# Designing an antibody against a Chitinilyticum thermonuclease family protein

A loop tyrosine, clasped by both chains of the starting antibody Fv, marks this site on a thermonuclease family protein from Chitinilyticum. All structures and binding effects here are computed, not measured.

Target: MVLQGEVVGVSDGDTVTLLGEGRVEYKLRLAYIDSPEKKQAFGQQAKKSLSDMVYRQQIEATITDVDRYGRGVAELRLNGRYVNLEQVAAGYAWVYRQYAKKDLSAGELREFVAAEEAAKAAQRGLWQDGSPTPPWQWRREQKEN

Starting design: VH: QVQLVQSGAEVKKPGSSVKVSCKASGGSIILYPISWVRQAPGQGLEWMGWILLFNGKTNYAQKFQGRVIITADESSNTAYMELNSLKSEDTAVYYCAKGVSLIIDDDSDDYAYVLDIWGQGTMVTVSS VL: DIVLTQTPLSLPVSLGDQASISCRSSQSVLDDYGDDMLHWYLQKPGQSPKLLIYKASNRASGVPDRFSGSGSGTDFTLKISRVEAEDLGVYFCSQDNEDLRFTFGAGTKLELK

This is the structural model for those sequences.
């Protein structure tokens, strides 16, 4: 399902609010990626990176699923730019391989993995940390504490 | 506000099938999982499965896998639940339900999806 | 699937009593953010279930403050500080997982002595 609308909110590095037709707001999660949480190292920078790309922009969202929190799982595009992929390339998201393998072709998955490896090699964003904690591991560690 | 209106009560013989409809009005349900939940007389609630109308994706409870078929007609904003090989223990009220996303605080990860909008229920009686 | 065990199955009360209902899950209902995805519903005779409490302790809109939820992990409690006639009915706990697969407890009937 394809929606068009203005991004009126950015909650973190992988979550936006889209104002669609009829003034309906949609909470969208970027498919295939996982950004640092707001309280995690680089979380505020990941949020800023996404906001600089899409805040107050008219975007196209391709919704493929709905998660357990009722967020639309979406591919975001702005003027031909693939926002999900660019967030990885900028060093502000990890490829979430568990889910990406289920939904992406092998070619698409290679593109995402290549963007992640390029960000690592260039030490972009979160990759300035020599030993960054993935968001799924950070969340698990917060539960144990 | 979305309202869910279900088809009328049915009486069925053992071994037959039933198909219950759930039509939404007052808003689109295309992006929300529509769940089916049943309740036998004097018994608890059983979640049977859900469907996403926009792509037809389903998820079935293990107990009903192979007997339940949940379908949708996107153009009429309607979901359907079909239960096959009926037995007397399938006598129940069948509900459709839509979840609501509760966002408590945008600055935290405090989200929930809860079943808050329910149809009126459809009584299905299976008797010989 | 996660099994929810409610106790008691029947709870006779007088109006004005405090009532307490337990729900135990067969495994943890914590999500990835540390929230307990355990919800409470009330079903009155002839009606659909209505949400009372979500995420263990949050009251749904319009629910009186005499209802409170508590607990974590696998053990949860719903309390009614002073039972009123409108509170009579069957109470269900419910949980969901990452794929929105719901399960319900067997229910607790709150009824007059």
């Amino acid at each position: 399902m394809v929606l068009q609308g203005e991004v009126v909110g950015v909650s973190d590095g992988d979550t936006v609010t889209l104002l669609g037709e009829g003034r309906v707001e949609y909470k969208l999660r970027l498919a295939y990626i996982d950004s640092p949480e707001k309280k995690q190292a680089f979380g505020q920078q990941a949020k800023k990176s996404l906001s600089d790309m899409v805040y107050r922009q008219q975007i196209e969202a391709t919704i493929t699923d709905v998660d357990r929190y009722g967020r639309g799982v979406a591919e975001l595009r702005l003027n031909g730019r693939y926002v999900n992929l660019e967030q990885v390339a900028a060093g502000y998201a990890w490829v979430y391989r568990q889910y990406a393998k289920k939904d992406l072709s092998a070619g698409e998955l290679r593109e995402f993995v290549a963007a992640e490896e390029a960000a690592k090699a260039a030490q972009r964003g979160l990759w300035q940390d020599g030993s960054p904690t993935p968001p799924w591991q950070w969340r698990r560690e917060q539960k144990e504490n | 506000q979305v309202q869910l209106v279900q088809s009328g009560a049915e009486v069925k013989k053992p071994g037959s099938s039933v198909k219950v409809s759930c039509k939404a009005s007052g808003g689109s349900i295309i992006l929300y999982p529509i769940s089916w939940v049943r309740q036998a007389p004097g018994q608890g609630l059983e979640w049977m499965g859900w469907i996403l109308l926009f792509n037809g994706k389903t998820n079935y409870a293990q107990k009903f896998q192979g007997r339940v078929i949940i379908t949708a007609d996107e153009s009429s904003n309607t979901a359907y639940m079909e239960l096959n090989s009926l037995k007397s223990e399938d006598t129940a009220v069948y509900y459709c339900a839509k979840g609501v996303s509760l966002i408590i605080d945008d600055d935290s990860d405090d989200y929930a999806y809860v079943l808050d909008i329910w149809g009126q229920g459809t009584m299905v009686t299976v008797s010989s | 699937d996660i099994v929810l065990t409610q106790t008691p199955l029947s709870l006779p009360v007088s109006l004005g009593d405090q009532a307490s209902i337990s729900c135990r899950s067969s495994q943890s209902v914590l999500d990835d953010y540390g929230d307990d995805m355990l919800h409470w519903y009330l079903q009155k005779p002839g009606q659909s279930p209505k949400l009372l409490i979500y995420k263990a302790s949050n009251r749904a809109s319009g629910v009186p403050d005499r209802f409170s939820g508590s607990g974590s992990g696998t053990d949860f409690t719903l309390k009614i500080s002073r039972v009123e006639a409108e509170d009579l009915g069957v109470y269900f706990c419910s949980q969901d997982n990452e794929d929105l697969r719901f399960t319900f407890g067997a229910g607790t009937k709150l009824e007059l002595k």

Numbering is sequential along each chain and follows no antibody scheme. Antibody residues carry VH or VL, and unprefixed residues, such as that tyrosine, Tyr69, are the target's. Each step modifies the reference, the best design so far, and is compared with it.

1. What do VH Phe54→Pro in CDR-H2 and VL Glu98→Arg in CDR-L3 do, given that the phenylalanine rests on Met1 and Thr64 while the glutamate grazes Arg68 and Tyr99? Predicted affinity falls sharply. No reliable pose emerges, so the cause could be the lost ring, a constrained backbone or positive charge beside Arg68.

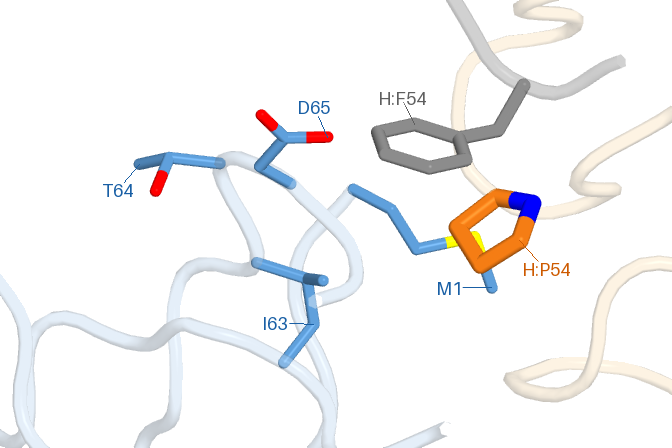
VH Phe54→Pro near Met1 and Thr64, with the old side chain gray, the new one orange and target residues blue. In every panel, a dashed line is a polar contact in that particular model; the text counts only contacts that most of the models share.

2. How do VH Leu31→Trp in CDR-H1 and VH Leu52→Val in CDR-H2 fare, when the first leucine lies against Met1, Tyr26 and Ile63 and the second against Val66? The variant is a far poorer predicted binder. Its placement is uncertain, but this hydrophobic strand surface may be sensitive to side-chain size.

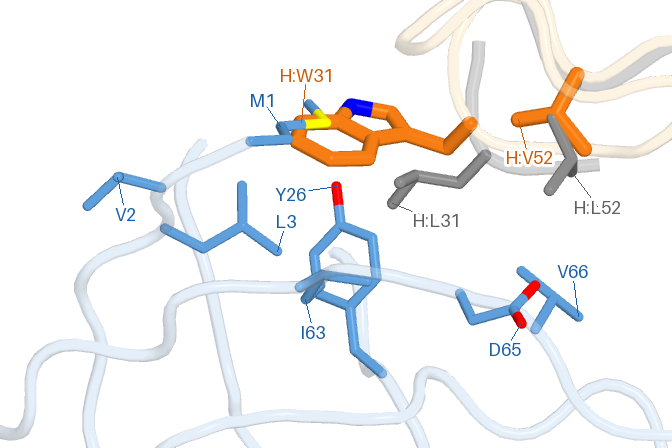
VH Leu31→Trp and VH Leu52→Val, overlaid on the reference pose, near Met1, Tyr26, Ile63 and Val66.

3. What follows from VH Asn55→Lys in CDR-H2 and VL Asp32→Glu in CDR-L1, where the asparagine brushes Thr64 and the aspartate skims Tyr69 and Arg139? The pair comes out behind in the prediction. The lysine hydrogen-bonds to the Thr64 backbone and the glutamate leans on Arg139, but VL Asp96 loses its salt bridge to Arg68, which may outweigh the gains.

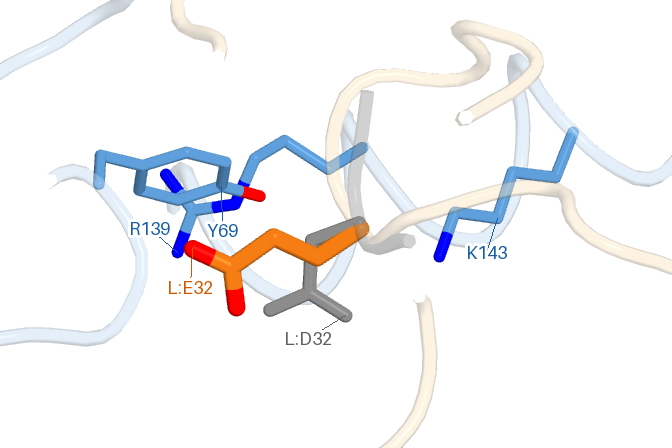
VL Asp32→Glu near Tyr69, Arg139 and Lys143.

4. And VH Asn55→Lys alone, at that light contact with Thor64? It is predicted to weaken binding greatly. With no dependable pose, the contacts cannot say why.

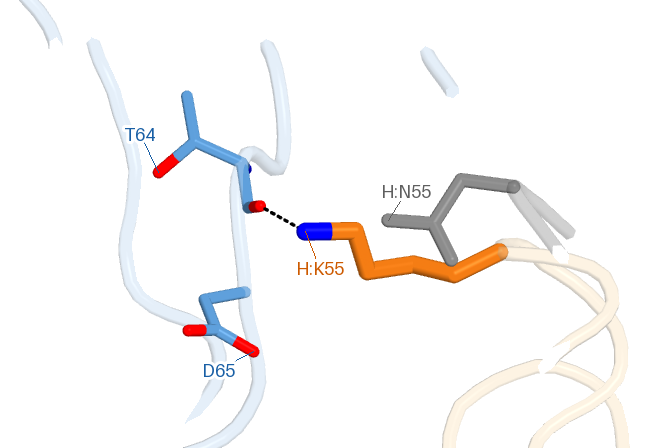
VH Asn55→Lys beside Thr64 and Asp65.

5. What about VH Leu31→Ile and VH Phe54→Ile, replacing residues that together cover Met1, Tyr26, Ile63 and Thr64? Predicted affinity falls steeply, and the antibody has no convincing placement. Both replacements are hydrophobic, which suggests that shape also matters on this patch.

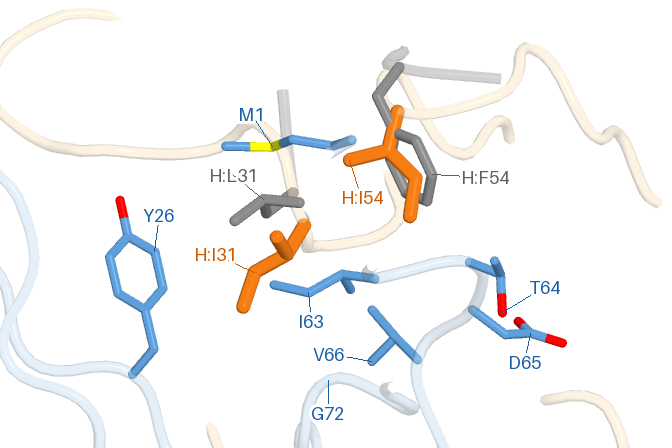
VH Leu31→Ile and VH Phe54→Ile near Met1, Tyr26, Ile63 and Thr64.

6. In CDR-H3, what comes of VH Ser101→Asn and VH Asp107→Ser, where the serine hydrogen-bonds to the Tyr69 backbone and the aspartate just reaches Lys38? The result is a poorer predicted binder. Those contacts persist, but VL Asp96 loses its backbone hydrogen bond and salt bridge to Arg68, so the cost may be indirect.

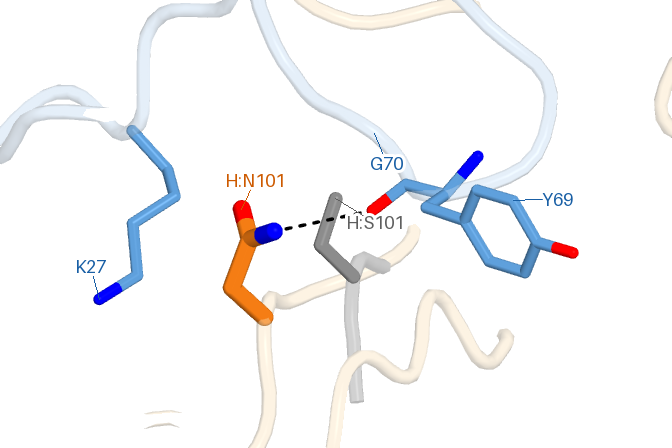
VH Ser101→Asn near Lys27, Tyr69 and Gly70.

7. What does VL Gly34→Asp do in CDR-L1, where the glycine grazes Lys143? It comes out far behind in the prediction, without a trustworthy pose. Although aspartate could pair with lysine, the loop may need glycine's small size or backbone freedom.

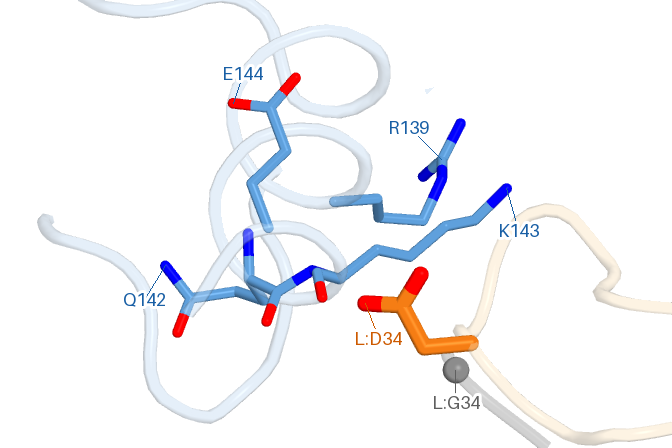
VL Gly34→Asp, overlaid on the reference pose, near Arg139, Lys143 and Glu144.

8. What happens with VH Tyr111→Ile in CDR-H3 and VL Asp31→Phe in CDR-L1, when both original residues press against Tyr69 and the aspartate also hydrogen-bonds to it? Predicted affinity falls. The isoleucine still meets Tyr69, but the phenylalanine lies on Arg68 instead. Losing the hydrogen bond, along with the VL Asp96 salt bridge to Arg68, is a likely cause.

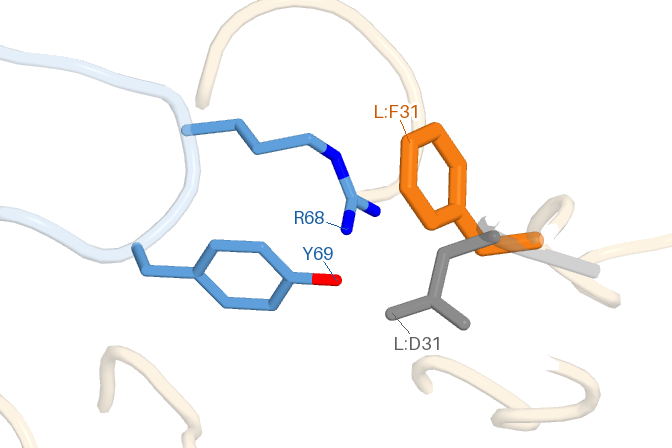
VL Asp31→Phe beside Arg68 and Tyr69.

9. How do VH Ser101→Thr and VH Asp109→Asn fare in CDR-H3, with the serine bonded to the Tyr69 backbone and the aspartate close to Asp12 and Glu37? Predicted affinity rises, and this becomes the reference. Threonine keeps the backbone bond, while asparagine hydrogen-bonds to Asp12 and Glu37. VH Asp106 also trades a bond with Lys38 for one with Ser11. Relief of like-charge repulsion is plausible, though neither substitution is tested alone.

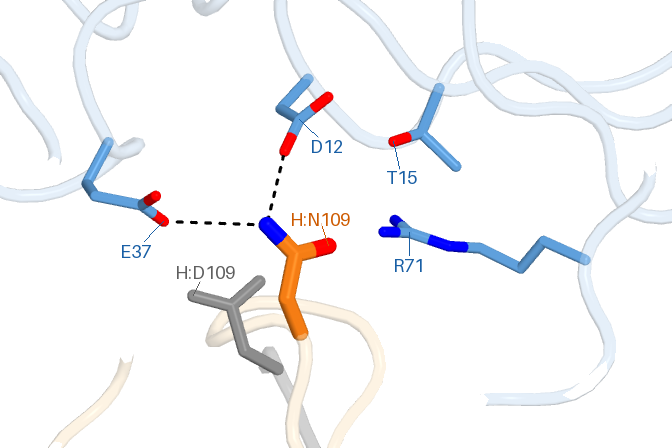
VH Asp109→Asn near Asp12, Thr15, Glu37 and Arg71.

10. What is the effect of VL Asn97→Asp, at a CDR-L3 position that hardly meets Arg68? It is predicted to strengthen binding and is carried forward. The aspartate's backbone hydrogen-bonds to Arg68, and its negative charge probably suits that arginine.

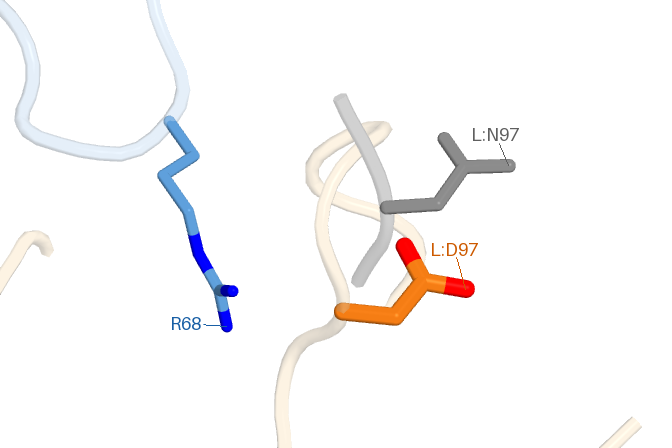
VL Asn97→Asp beside Arg68.

11. What does VH Tyr111→Leu change, now that the tyrosine lies against Tyr69 and Arg71? Predicted affinity holds about level, and the reference stays. Leucine touches the same residues, suggesting that an aromatic ring is optional here.

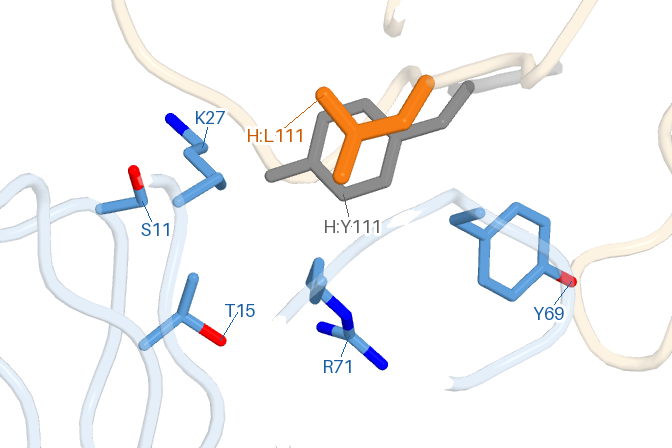
VH Tyr111→Leu near Tyr69 and Arg71.

12. How about VH Ile103→Val, shortening a CDR-H3 side chain that brushes Lys27? The prediction is roughly a tie, so isoleucine remains. Valine makes no lasting target contact, but there was apparently little to lose.

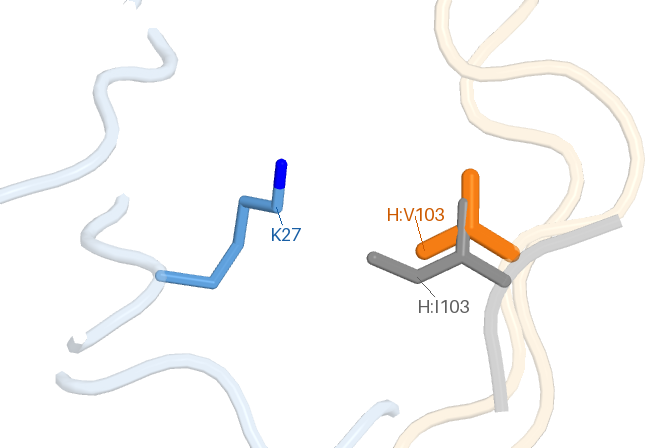
VH Ile103→Val near Lys27.

13. Where do VH Ser108→Asn and VH Tyr113→Asn lead in CDR-H3, given that the serine has no stable contact and the tyrosine covers Tyr69 and Gly70? They come out behind in the prediction. VH Asn108 grazes Lys39, while VH Asn113 keeps Tyr69 but loses Gly70. Thinner coverage of that target loop may be responsible.

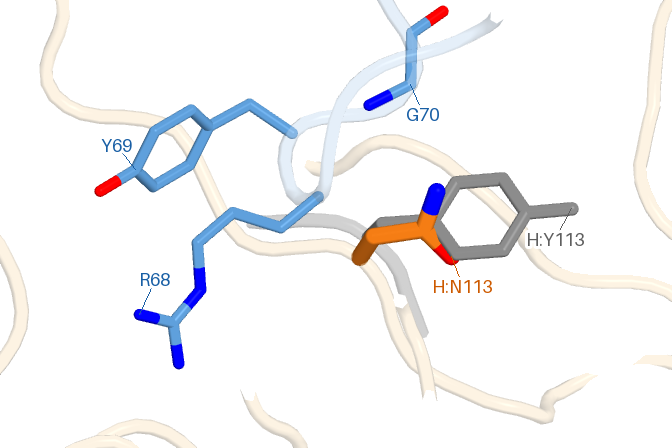
VH Tyr113→Asn near Arg68, Tyr69 and Gly70.

14. What results from VH Asp106→Tyr in CDR-H3 and VL Asp97→Trp, when the first aspartate hydrogen-bonds to Ser11 and salt-bridges Lys27, and the second holds Arg68 through its backbone? This is a much poorer predicted binder. Tryptophan keeps the backbone bond, but tyrosine moves to Val8, Val10, Thr17 and Glu25. VH Thr101 lets go of Tyr69, and packing is lost at Ile63 and Val66, so the new contacts seem to displace established ones.

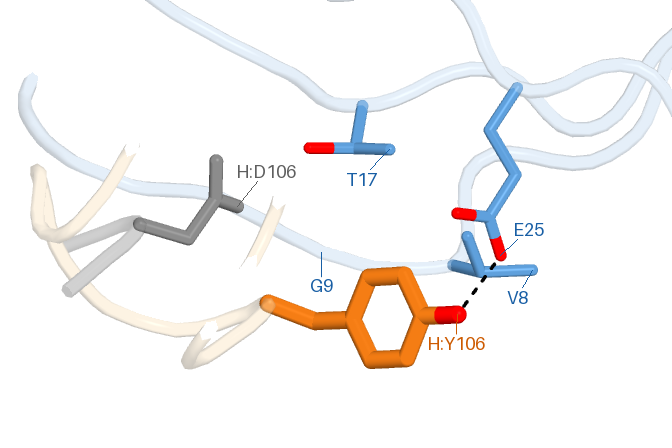
VH Asp106→Tyr near Val8, Thr17 and Glu25, with the reference overlaid on the new pose.

15. What do VH Asn55→Lys and VL Asp32→Glu do on the present reference, where the asparagine skims Thr64 and the aspartate skims Tyr69, Arg139 and Lys143? They come out ahead in the prediction and are kept. Lysine again bonds to the Thr64 backbone, but unlike in step 3, glutamate salt-bridges the helix residue Arg139 and VL Asp96 keeps its bridge to Arg68. The intervening substitutions may let the pair settle differently.

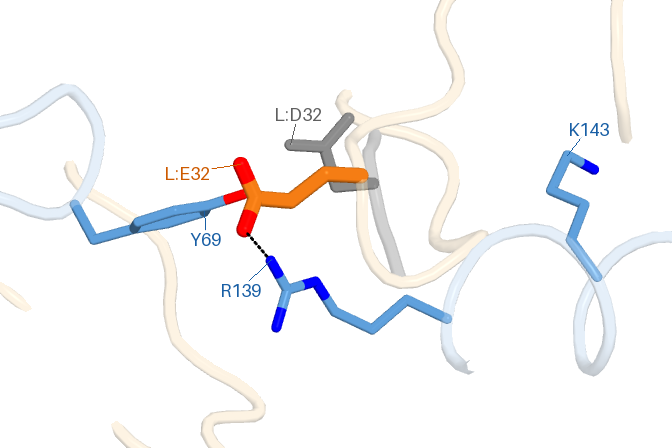
VL Asp32→Glu near Tyr69, Arg139 and Lys143.

16. What follows from VL Glu32→Pro, at that Arg139 salt bridge, and VL Leu100→Val in CDR-L3, where leucine rests on Arg68? Predicted affinity falls a long way. Valine still meets Arg68, but proline only grazes it, and VH Tyr111 comes off Tyr69. The missing salt bridge and a stiffer loop could both contribute.

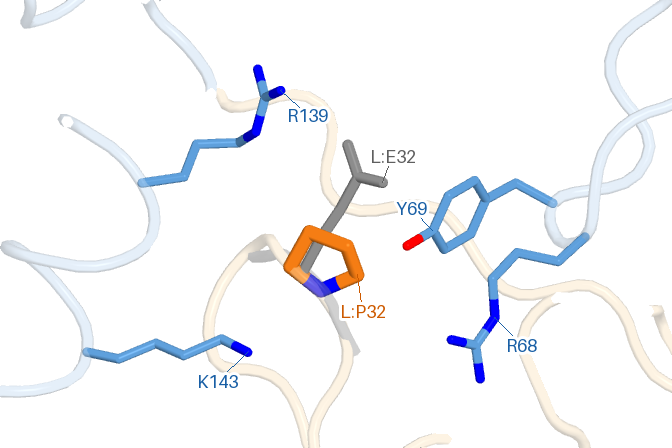
VL Glu32→Pro near Arg68, Tyr69 and Arg139.

17. How do VH Asp106→Ser and, in CDR-L1, VL Leu30→Phe fare, when the aspartate engages Ser11 and Lys27 and the leucine has no regular target partner? They are predicted to weaken binding. Serine scarcely reaches Ser11 and phenylalanine only brushes Lys143, so the lost hydrogen bond and salt bridge are the likely cost.

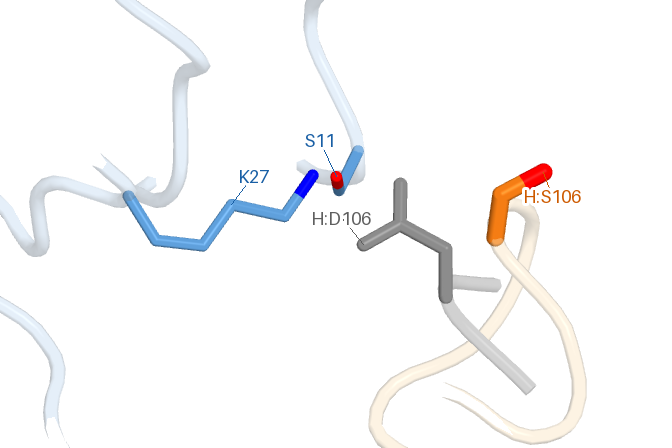
VH Asp106→Ser near Ser11 and Lys27.

The best design is the reference from step 15, a far better predicted binder than the start. It carries VH Asn55→Lys, VH Ser101→Thr, VH Asp109→Asn, VL Asp32→Glu and VL Asn97→Asp.

Final design: VH: QVQLVQSGAEVKKPGSSVKVSCKASGGSIILYPISWVRQAPGQGLEWMGWILLFKGKTNYAQKFQGRVIITADESSNTAYMELNSLKSEDTAVYYCAKGVTLIIDDDSNDYAYVLDIWGQGTMVTVSS VL: DIVLTQTPLSLPVSLGDQASISCRSSQSVLDEYGDDMLHWYLQKPGQSPKLLIYKASNRASGVPDRFSGSGSGTDFTLKISRVEAEDLGVYFCSQDDEDLRFTFGAGTKLELK

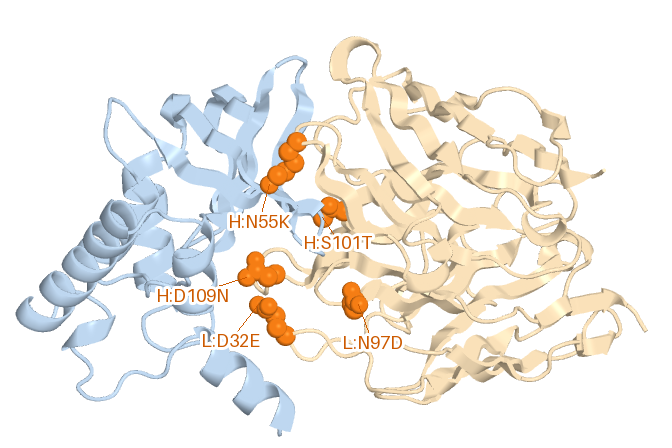
The final complex, with the target pale blue, the antibody pale orange and side chains that differ from the start as orange spheres.

The predictions favor a binder that surrounds the target's Arg68 and Tyr69 loop. Tyr69 takes hydrogen bonds from VL Asp31 and VH Thr101, and packing from VL Tyr33, VL Met37, VH Tyr113 and VH Tyr111, where leucine also serves. Arg68 suits acidic VL Asp96 and VL Asp97, with VL Leu100 alongside. The strand patch around Met1, Ile63 and Val66 favors the hydrophobic shapes of VH Leu31, VH Leu52 and VH Phe54.

Around these, the favored side chains complement local chemistry: neutral VH Asn109 by Asp12 and Glu37, acidic VH Asp106, VH Asp107 and VL Glu32 by Lys27, Lys38 and Arg139 respectively, and VH Lys55 and VH Lys57 by the Thr64 backbone and Asp65.

Though mostly drawn from paired substitutions, the predictions argue against prolines at contact positions, reshaping the hydrophobic patch, aspartate in place of VL Gly34, and new contacts gained at the expense of the Arg68 salt bridge.